# A minibinder interface on methylated-DNA–protein-cysteine methyltransferase

The target is methylated-DNA–protein-cysteine methyltransferase from *Prevotella* sp. P2-180, a member of a family that repairs alkylated DNA.

Target sequence, possibly a single domain: MVSSPWGYLILTADEESLISCTWTDMCHEEYCEECGKQSEYEQPECIKAAKQQLEEYFCGKRKTFDLPLRLCGTDFQTSVWRQLRLIPYGSTISYSYLASIIGNPKAARAVAQACHCNPFAVIIPCHRVIGSNGSLTGYAAGLKRKQGLLDIERG

Starting sequence of the 65-residue minibinder: SEEEYYKLHQKYKKMGEEAEDIEEFIQRVKEEVEKRKDEMSEEERIAYQFILYFLENLKKEKENQ

The predicted pose of the binder on its target:
């Protein structure tokens, strides 16, 4: 579990790769009670690396992630998620523009759905995709978290 | 890698901010990308699309000033 100003992130992994990074409102003590078995085993190196890199990000010291991710989703979903990783720290783009880059300018709603299904909060930067008018529009974990991440990246 | 593309973006951001004629600069970037498109990976082409998106927005900001 990784702490942030807007709650905690829960990491899951296999022995080689991260599988998910998800927001929770659960406190550290509640997490330990529900997931006690996780605290009893040695964590994979990718979990240790992810914790370190996320902590650096929330302190404003890290702008890119270098972590092994296992992307499990449809071909369309994984294509969107791979493109999201290329959106630079501190920049935003519109859903419609991302749809055009992917080769289907009419697919903005499908792109938004794929962003909503992003299994790697923060690490895959779906928070960097906003409405054409600058509105945040949506974020799976709530707009306060989306705005908070953008505020970190603005400095 | 993400870091390489982040650094590339920052390079073009700085050049765009310092350009006297941002329209001419954008056109030169487009021409260079076109020359190199057959040599570029899909990721590199997408990275340049994000760079061009930023530069077009920067152009609009300069026109409003």
């Amino acid at each position: 579990m990784v702490s942030s100003p807007w709650g905690y992130l829960i990491l899951t992994a296999d022995e080689e790769s991260l599988i998910s990074c998800t927001w929770t409102d659960m406190c550290h003590e509640e997490y330990c009670e529900e997931c006690g078995k996780q605290s009893e085993y040695e964590q994979p190196e990718c979990i240790k690396a992810a914790k370190q890199q996320l902590e650096e990000y929330f302190c404003g010291k890290r702008k890119t992630f270098d972590l092994p991710l296992r992307l499990c989703g449809t071909d369309f979903q994984t294509s969107v998620w791979r493109q999201l990783r290329l959106i630079p720290y501190g920049s935003t783009i519109s859903y419609s523009y991302l749809a055009s880059i992917i080769g289907n300018p009419k697919a903005a709603r499908a792109v938004a759905q794929a962003c909503h299904c992003n299994p790697f909060a923060v690490i895959i930067p779906c928070h960097r995709v906003i409405g054409s008018n600058g509105s945040l529009t949506g974020y799976a974990a709530g707009l306060k978290r989306k705005q908070g991440l953008l505020d970190i990246e603005r400095g | 890698s993400e870091e390489e593309y982040y650094k590339l973006h920052q390079k073009y951001k700085k050049m765009g901010e310092e350009a006297e004629d941002i329209e001419e600069f954008i056109q030169r970037v487009k021409e260079e990308v076109e020359k190199r498109k057959d040599e570029m990976s899909e990721e590199e082409r997408i990275a340049y699309q994000f760079i061009l998106y930023f530069l077009e927005n920067l152009k609009k900001e300069k026109e409003n000033q």

The target site combines a hydrophobic patch (Leu86, Ile87, Pro88, Ile93, Tyr97 and Ile101) with polar loop groups and a flank formed by Lys63, Thr64 and Arg85. The binder meets it with helices 1 and 3. All structures and binding outcomes here come from prediction rather than measurement. Each design is made from the running best, initially the starting sequence, and substitutions always refer to the binder.

## The aromatic contacts of helices 1 and 3

The design with p.Glu3Asn and p.Tyr6Asn is predicted to bind far more loosely than the running best. Binder Tyr6 originally lies against target Lys63, Thr64 and Tyr89, whereas Glu3 only grazes Thr64. Asparagine cannot cover the surface that a ring does, which may explain the loss, but the variant has no reliable pose to confirm this.

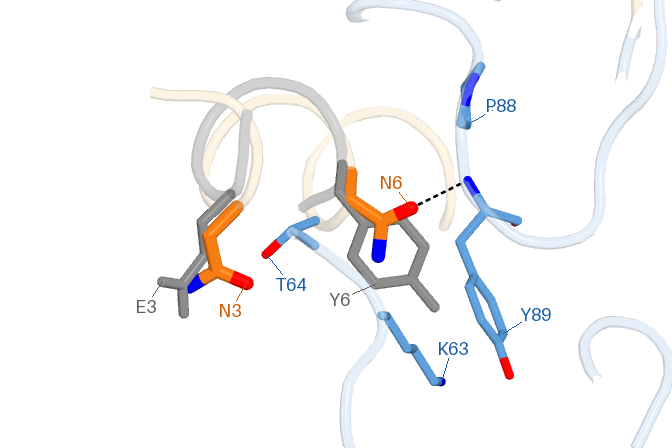
Substitutions p.Tyr6Asn and p.Glu3Asn beside target Lys63, Thr64 and Tyr89, with old side chains in gray, new ones in orange and target residues in blue. Each close-up shows one of several predicted models, with close polar atoms joined by dashes; the text follows the consensus of the predictions, so the two can differ.

With p.Tyr6Leu and p.Phe50Met, predicted binding deteriorates sharply. Binder Phe50, on helix 3, sits among target Leu86, Ile87, Pro88, Ile93 and Ile101. Both replacements are hydrophobic, yet the binder can no longer be placed with confidence, suggesting that shape matters at one or both positions.

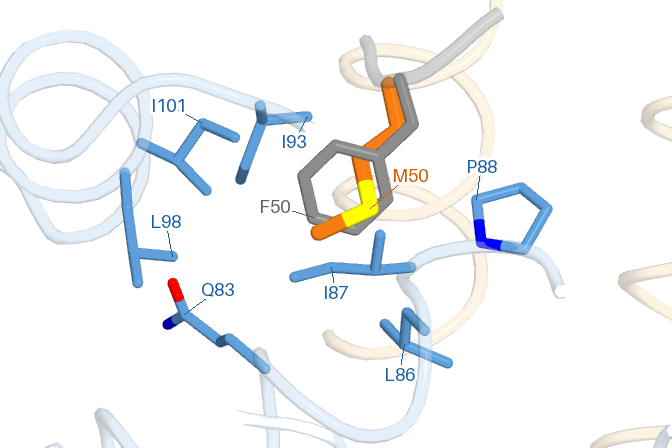
Substitution p.Phe50Met among target Leu86, Ile87, Pro88, Ile93 and Ile101.

For p.Tyr5Asp with p.Tyr53Lys, the computed result is much weaker binding. Binder Tyr5 normally covers target Leu86, while Tyr53 rests on target Ile93 and Tyr97 and hydrogen-bonds to the Ser94 backbone. Charged side chains probably suit these largely nonpolar partners poorly, although no dependable complex emerges.

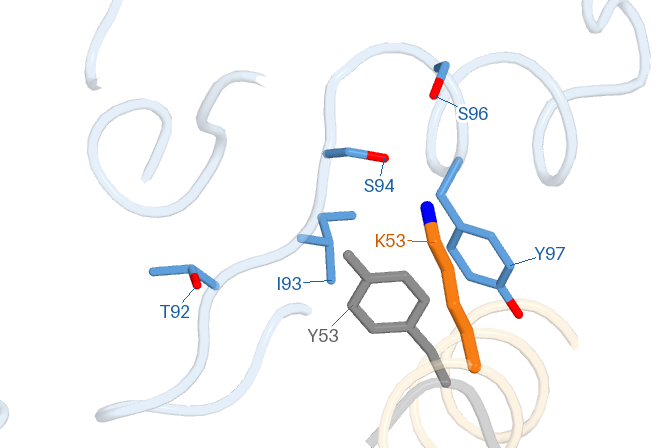
Substitution p.Tyr53Lys, overlaid on the earlier pose, near target Ile93, Ser94 and Tyr97.

The variant carrying p.Glu2Met, p.Ile46Pro and p.Phe50His shows greatly reduced predicted binding, and its position is uncertain. Methionine cannot keep the salt bridge from binder Glu2 to target Arg85. Proline may distort helix 3 where Ile46 meets target Gln83, Leu86 and Ile101, and histidine brings polarity to the hydrophobic patch. Any of these could be responsible.

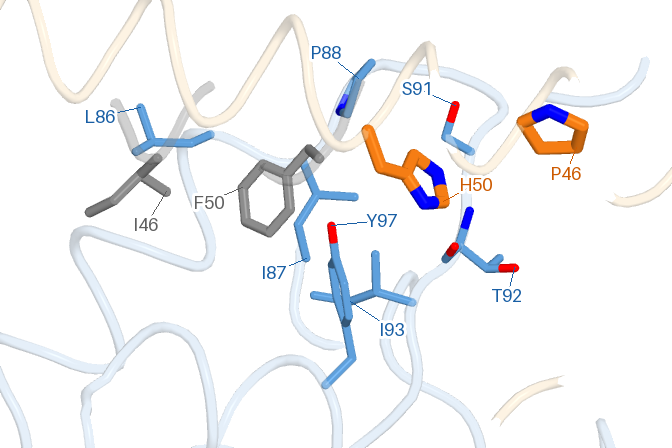
Substitutions p.Phe50His and p.Ile46Pro with target Leu86, Ile87, Pro88 and Ile93.

Combining p.Tyr6Leu and p.His9Leu is expected to loosen binding greatly. Binder His9 touches target Pro88 and hydrogen-bonds to Ser91, a bond that a leucine side chain cannot make. Without a trustworthy pose, and with the Tyr6 ring also removed, the cause remains open.

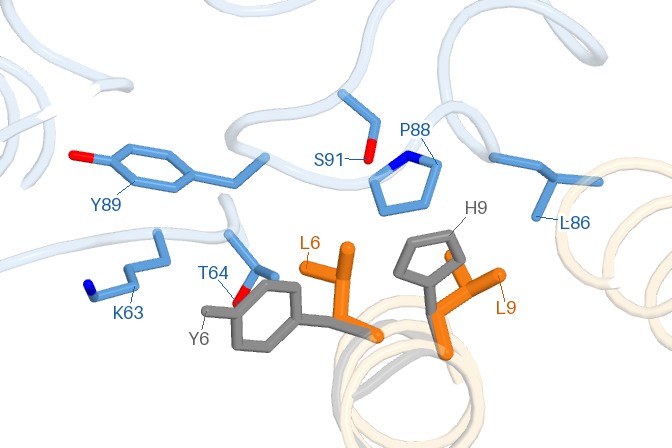
Substitutions p.Tyr6Leu and p.His9Leu, overlaid on the earlier pose, near target Lys63, Pro88, Tyr89 and Ser91.

With p.Tyr6Gln, p.Phe50Tyr and p.Tyr53Trp, modelled binding falls far below the running best. Helix 1 loses its ring against target Tyr89, while the rings facing target Ile93 grow. Lost packing and crowding are both plausible, but the new contacts cannot be established.

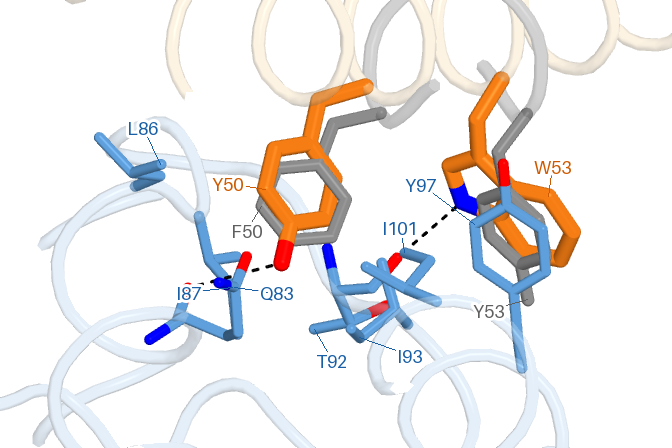
Substitutions p.Phe50Tyr and p.Tyr53Trp with target Leu86, Ile93, Tyr97 and Ile101.

## The margins of the hydrophobic patch

For p.His9Phe, p.Ile46Gln and p.Ala47Arg, the prediction is weaker binding. Binder Phe9 retains target Pro88 but lacks the Ser91 bond, Gln46 retains Leu86 but leaves Gln83 and Ile101, and Arg47 merely brushes Leu86. Binder Glu43 and Gln49 also lose their contacts. Binder Tyr5 gains contact with target Pro88 and a bond to the Leu86 backbone, apparently too little to offset the loosening of helix 3.

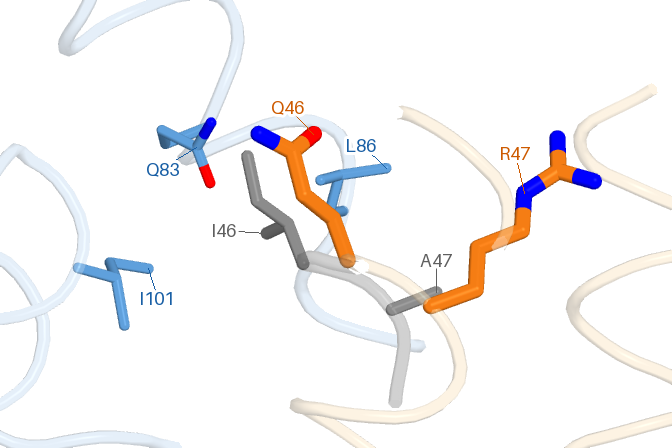
Substitutions p.Ile46Gln and p.Ala47Arg with target Gln83, Leu86 and Ile101.

The p.His9Leu and p.Tyr53His variant shows much poorer computed binding, with no settled placement. Leucine again forgoes the bond to target Ser91, and histidine may be too short to reach the target Ser94 backbone as tyrosine does. Their separate costs are unknown.

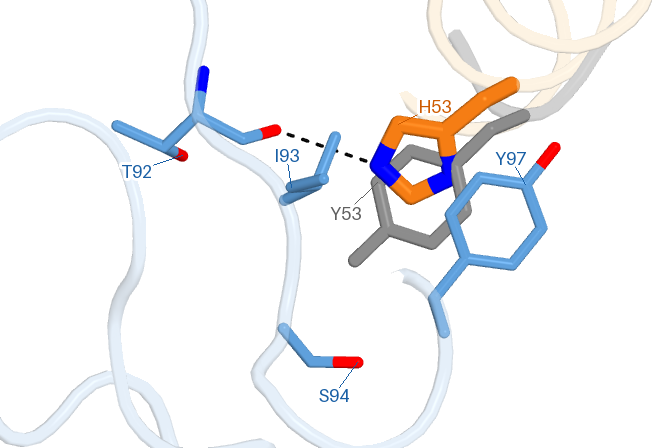
Substitution p.Tyr53His beside target Thr92, Ile93, Ser94 and Tyr97.

The design bearing p.Glu2Lys, p.Glu3Ser and p.Tyr6Met is predicted to be a far looser binder. In the running best, Glu2 pairs with target Arg85 and bonds to the Phe65 backbone. Lysine could repel that arginine, while methionine removes the flat face of binder Tyr6. The variant's pose is too uncertain to distinguish these explanations.

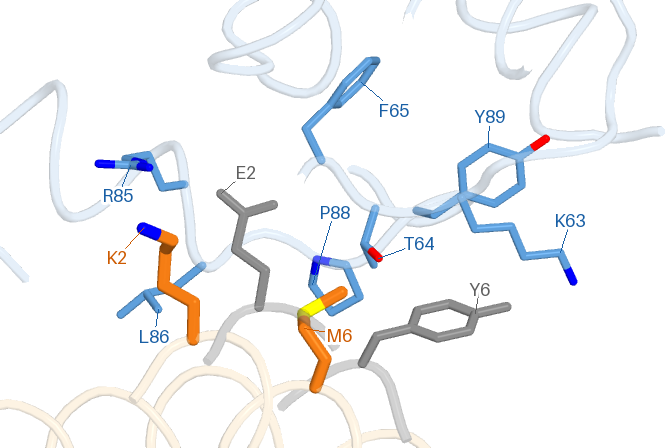
Substitutions p.Tyr6Met and p.Glu2Lys with target Lys63, Thr64, Phe65, Arg85 and Tyr89.

With p.Glu3His, p.Ile46Gln and p.Gln49Asp, predicted binding deteriorates severely and no credible complex forms. Binder Ile46 and Gln49 both originally lean on target Ile101, so greater polarity here may be unfavorable. Both designs containing Gln46 fare worse, but neither isolates it.

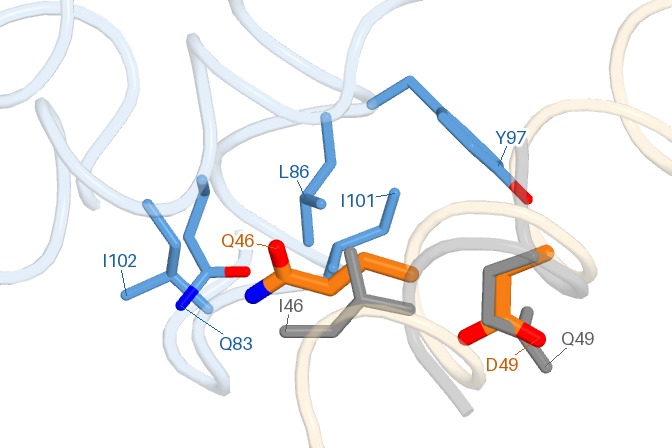
Substitutions p.Ile46Gln and p.Gln49Asp, overlaid on the earlier pose, near target Leu86, Tyr97 and Ile101.

For p.Glu3Tyr, p.Glu20Lys and p.Glu43Asp, the computed outcome is a large loss of binding, with the pose unresolved. Aspartate may shorten the reach of binder position 43 toward target Leu86. However, binder Glu3 is peripheral and Glu20 lies in a loop without steady target contact, so the contacts hardly explain a loss this large.

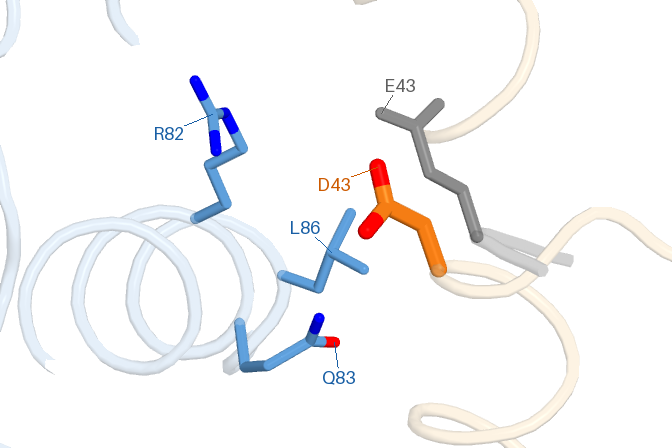
Substitution p.Glu43Asp, overlaid on the earlier pose, near target Arg82, Gln83 and Leu86.

## The Ser91 loop and the adjoining patch

The p.Ala47Val and p.Phe54Asn variant shows improved predicted binding and becomes the running best. Neither original residue engages the target steadily. Now binder Val47 reaches target Leu86, and Asn54 hydrogen-bonds to Ser91. Binder His9 gives up its own Ser91 bond, and Phe50 gains contact with target Tyr97. A small hydrophobe beside leucine and an amide beside serine are both sensible matches, though their contributions cannot be separated.

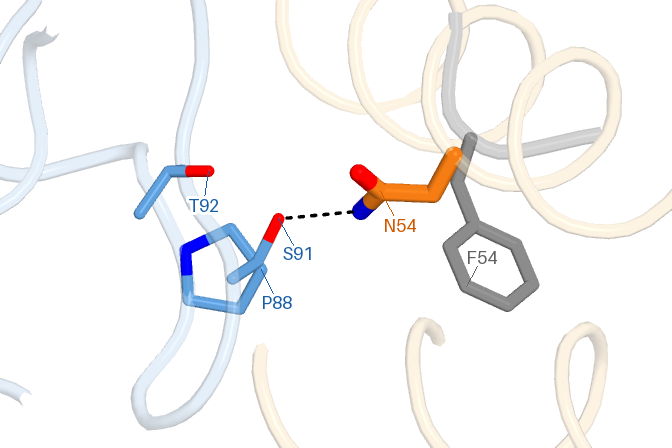
Substitution p.Phe54Asn beside target Pro88, Ser91 and Thr92.

Adding p.Glu3Tyr, p.Gln49Leu and p.Phe50Ile is predicted to tighten binding, and all are carried forward. Binder Leu49 preserves the contact with target Ile101 and the bond from its own backbone to Tyr97. Binder Ile50 keeps target Leu86 and Ile87 while exchanging Ile93 and Tyr97 for Ile101. Binder position 3 loses a bond to target Thr64 present in the preceding model, and Glu2 loses its bond to the Phe65 backbone. A better aliphatic fit may outweigh these losses, but the contacts alone do not establish that.

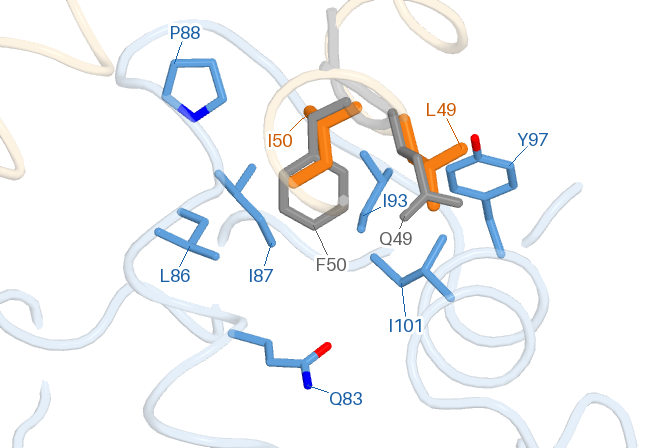
Substitutions p.Phe50Ile and p.Gln49Leu with target Leu86, Ile87, Tyr97 and Ile101.

With p.His9Tyr and p.Leu49Arg, modelled binding improves, giving a new running best. Binder His9, by now bonded to the target Leu86 backbone, yields to a tyrosine that spans Pro88, Gly90 and Ser91 and bonds to the Gly90 backbone. Binder Arg49 keeps the leucine's contacts and also lies along target Tyr97. Greater reach plausibly helps at either position. Elsewhere, binder Ile50, Tyr53 and Asn54 gain packing against target Ile93, Thr92 and Ser91, respectively, while binder Tyr6, Ile46 and Val47 release Thr64, Gln83 and Leu86.

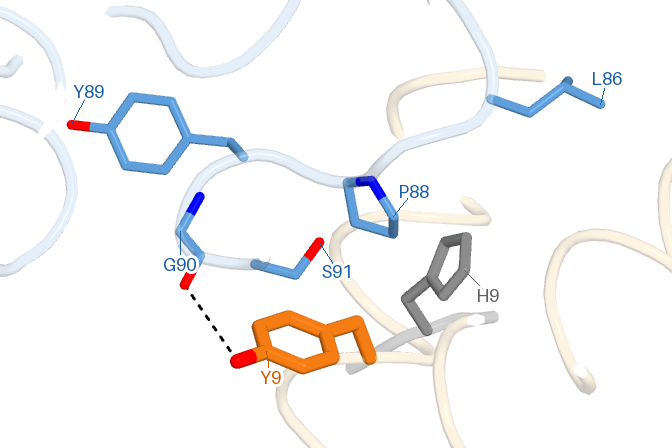
Substitution p.His9Tyr with target Leu86, Pro88, Gly90 and Ser91.

## The surface around Arg85 and Leu86

For p.Tyr5Val, p.Arg49Glu and p.Ile50Val, the prediction is much weaker binding. Binder Val5 touches target Pro88 instead of Leu86, and Val50 loses Leu86 and Ile101, although Val47 regains Leu86. Binder Glu49 keeps the arginine's contacts and even adds a hydrogen bond to target Tyr97. Thinner hydrophobic coverage is a likely cause, with charge reversal possibly contributing.

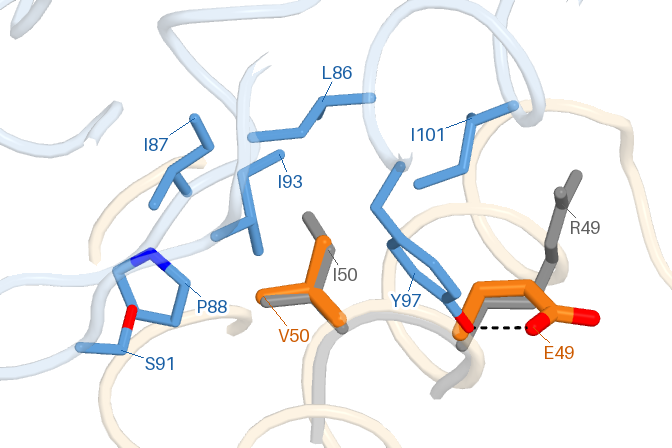
Substitutions p.Ile50Val and p.Arg49Glu with target Leu86, Ile87, Ile93, Tyr97 and Ile101.

The p.Tyr5Leu and p.Glu43Gln variant shows reduced computed binding. Binder Gln43 still rests on target Leu86, but Leu5 scarcely reaches it, and binder Ile50 shifts from Leu86 to Pro88. This again suggests that covering Leu86 matters, though the lost charge at position 43 may also count.

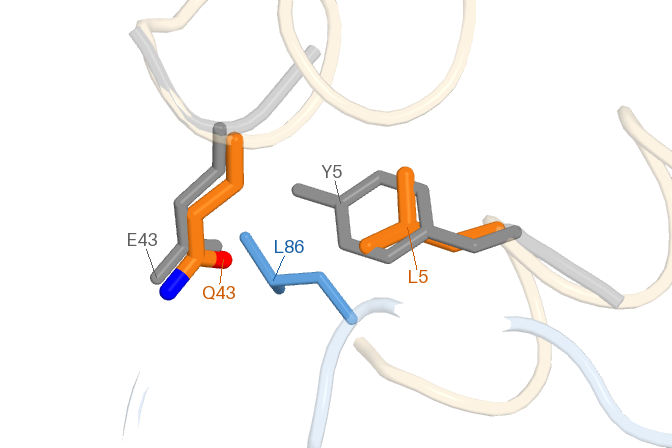
Substitutions p.Tyr5Leu and p.Glu43Gln around target Leu86.

Together, p.Glu2Tyr and p.Tyr9Gln are expected to make binding far looser. Binder Tyr2 touches target Thr64, Arg85 and Leu86 but cannot form the salt bridge, and Gln9 retains only Pro88. Binder Ile50, Tyr53 and Asn54 lose their packing against target Ile93, Thr92 and Ser91, while Val47 returns to Leu86. Extra contact with Leu86 seemingly cannot replace the charge pair and the hold on the loop.

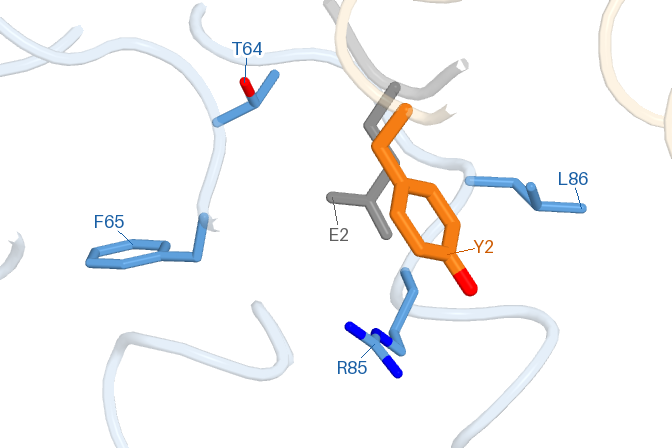
Substitution p.Glu2Tyr with target Thr64, Phe65, Arg85 and Leu86.

## The rim of the interface

With p.Gln10Lys and p.Glu43Val, predicted binding drops steeply and the binder's placement becomes unreliable. Binder Gln10 only skims target Tyr89, whereas Glu43 lies against Leu86. Valine is shorter and less favorable in a helix, and both substitutions make the binder more positive, but neither explanation is isolated.

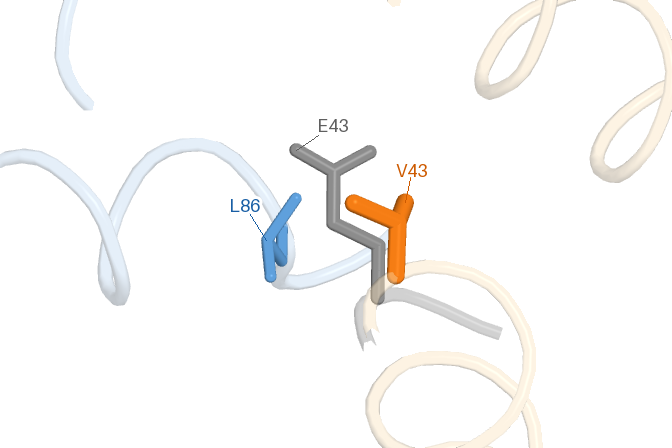
Substitution p.Glu43Val beside target Leu86.

For p.Lys11Arg with p.Asn54Gln, the computed result is a large deterioration in binding. Binder position 11 has no steady target contact before or after. Binder Gln54 still touches target Ser91 but lacks the bond that Asn54 makes to the Thr92 backbone in the running best. Binder Tyr9 leaves target Gly90 and Ser91 to bond with the Leu86 backbone, and Tyr6 regains Thr64. The longer amide may disturb a closely fitted arrangement along the loop.

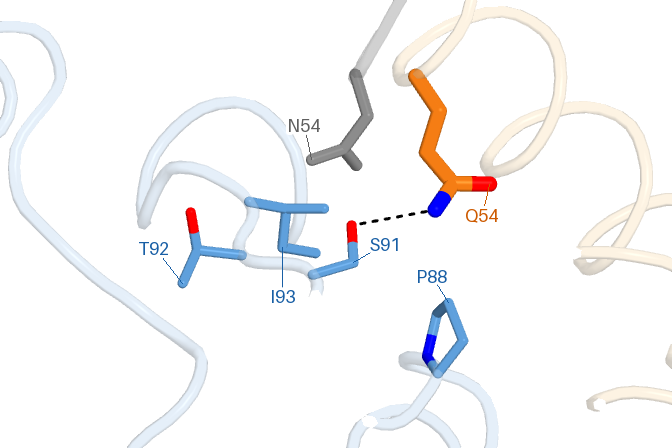
Substitution p.Asn54Gln with target Pro88, Ser91, Thr92 and Ile93.

## The assembled interface

The best design overall carries p.Glu3Tyr, p.His9Tyr, p.Ala47Val, p.Gln49Arg, p.Phe50Ile and p.Phe54Asn. It is predicted to bind far better than the starting design, and its interface is modelled with confidence.

Final sequence: SEYEYYKLYQKYKKMGEEAEDIEEFIQRVKEEVEKRKDEMSEEERIVYRIILYNLENLKKEKENQ

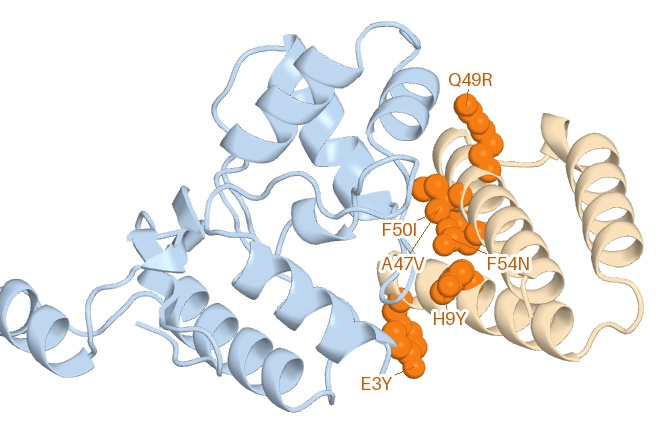
The final complex, with the target in pale blue, the binder in pale orange and side chains that differ from the start as orange spheres.

Because every design combines substitutions, preferences at single positions remain inferences. The predictions favor hydrophobic coverage of target Leu86, Ile87, Ile93 and Ile101 by binder Tyr5, Ile46 and Ile50. Around this core, they favor side chains able to reach the target backbone: Tyr9 to Gly90, Tyr53 to Ser94 and Asn54 to Thr92. At the edges, they favor an acidic binder residue at position 2 facing target Arg85, an aromatic ring at 6 against Lys63 and Tyr89, glutamate at 43 beside Leu86, and a long arginine at 49 along Tyr97 and Ile101.

The predictions disfavor designs that replace the binder tyrosines at positions 5, 6 or 53, put proline or a polar residue at 46, place an acid at 49, or shrink 50 to valine. They also argue against losing the salt bridge, shortening the side chain at 43 or lengthening the amide at 54.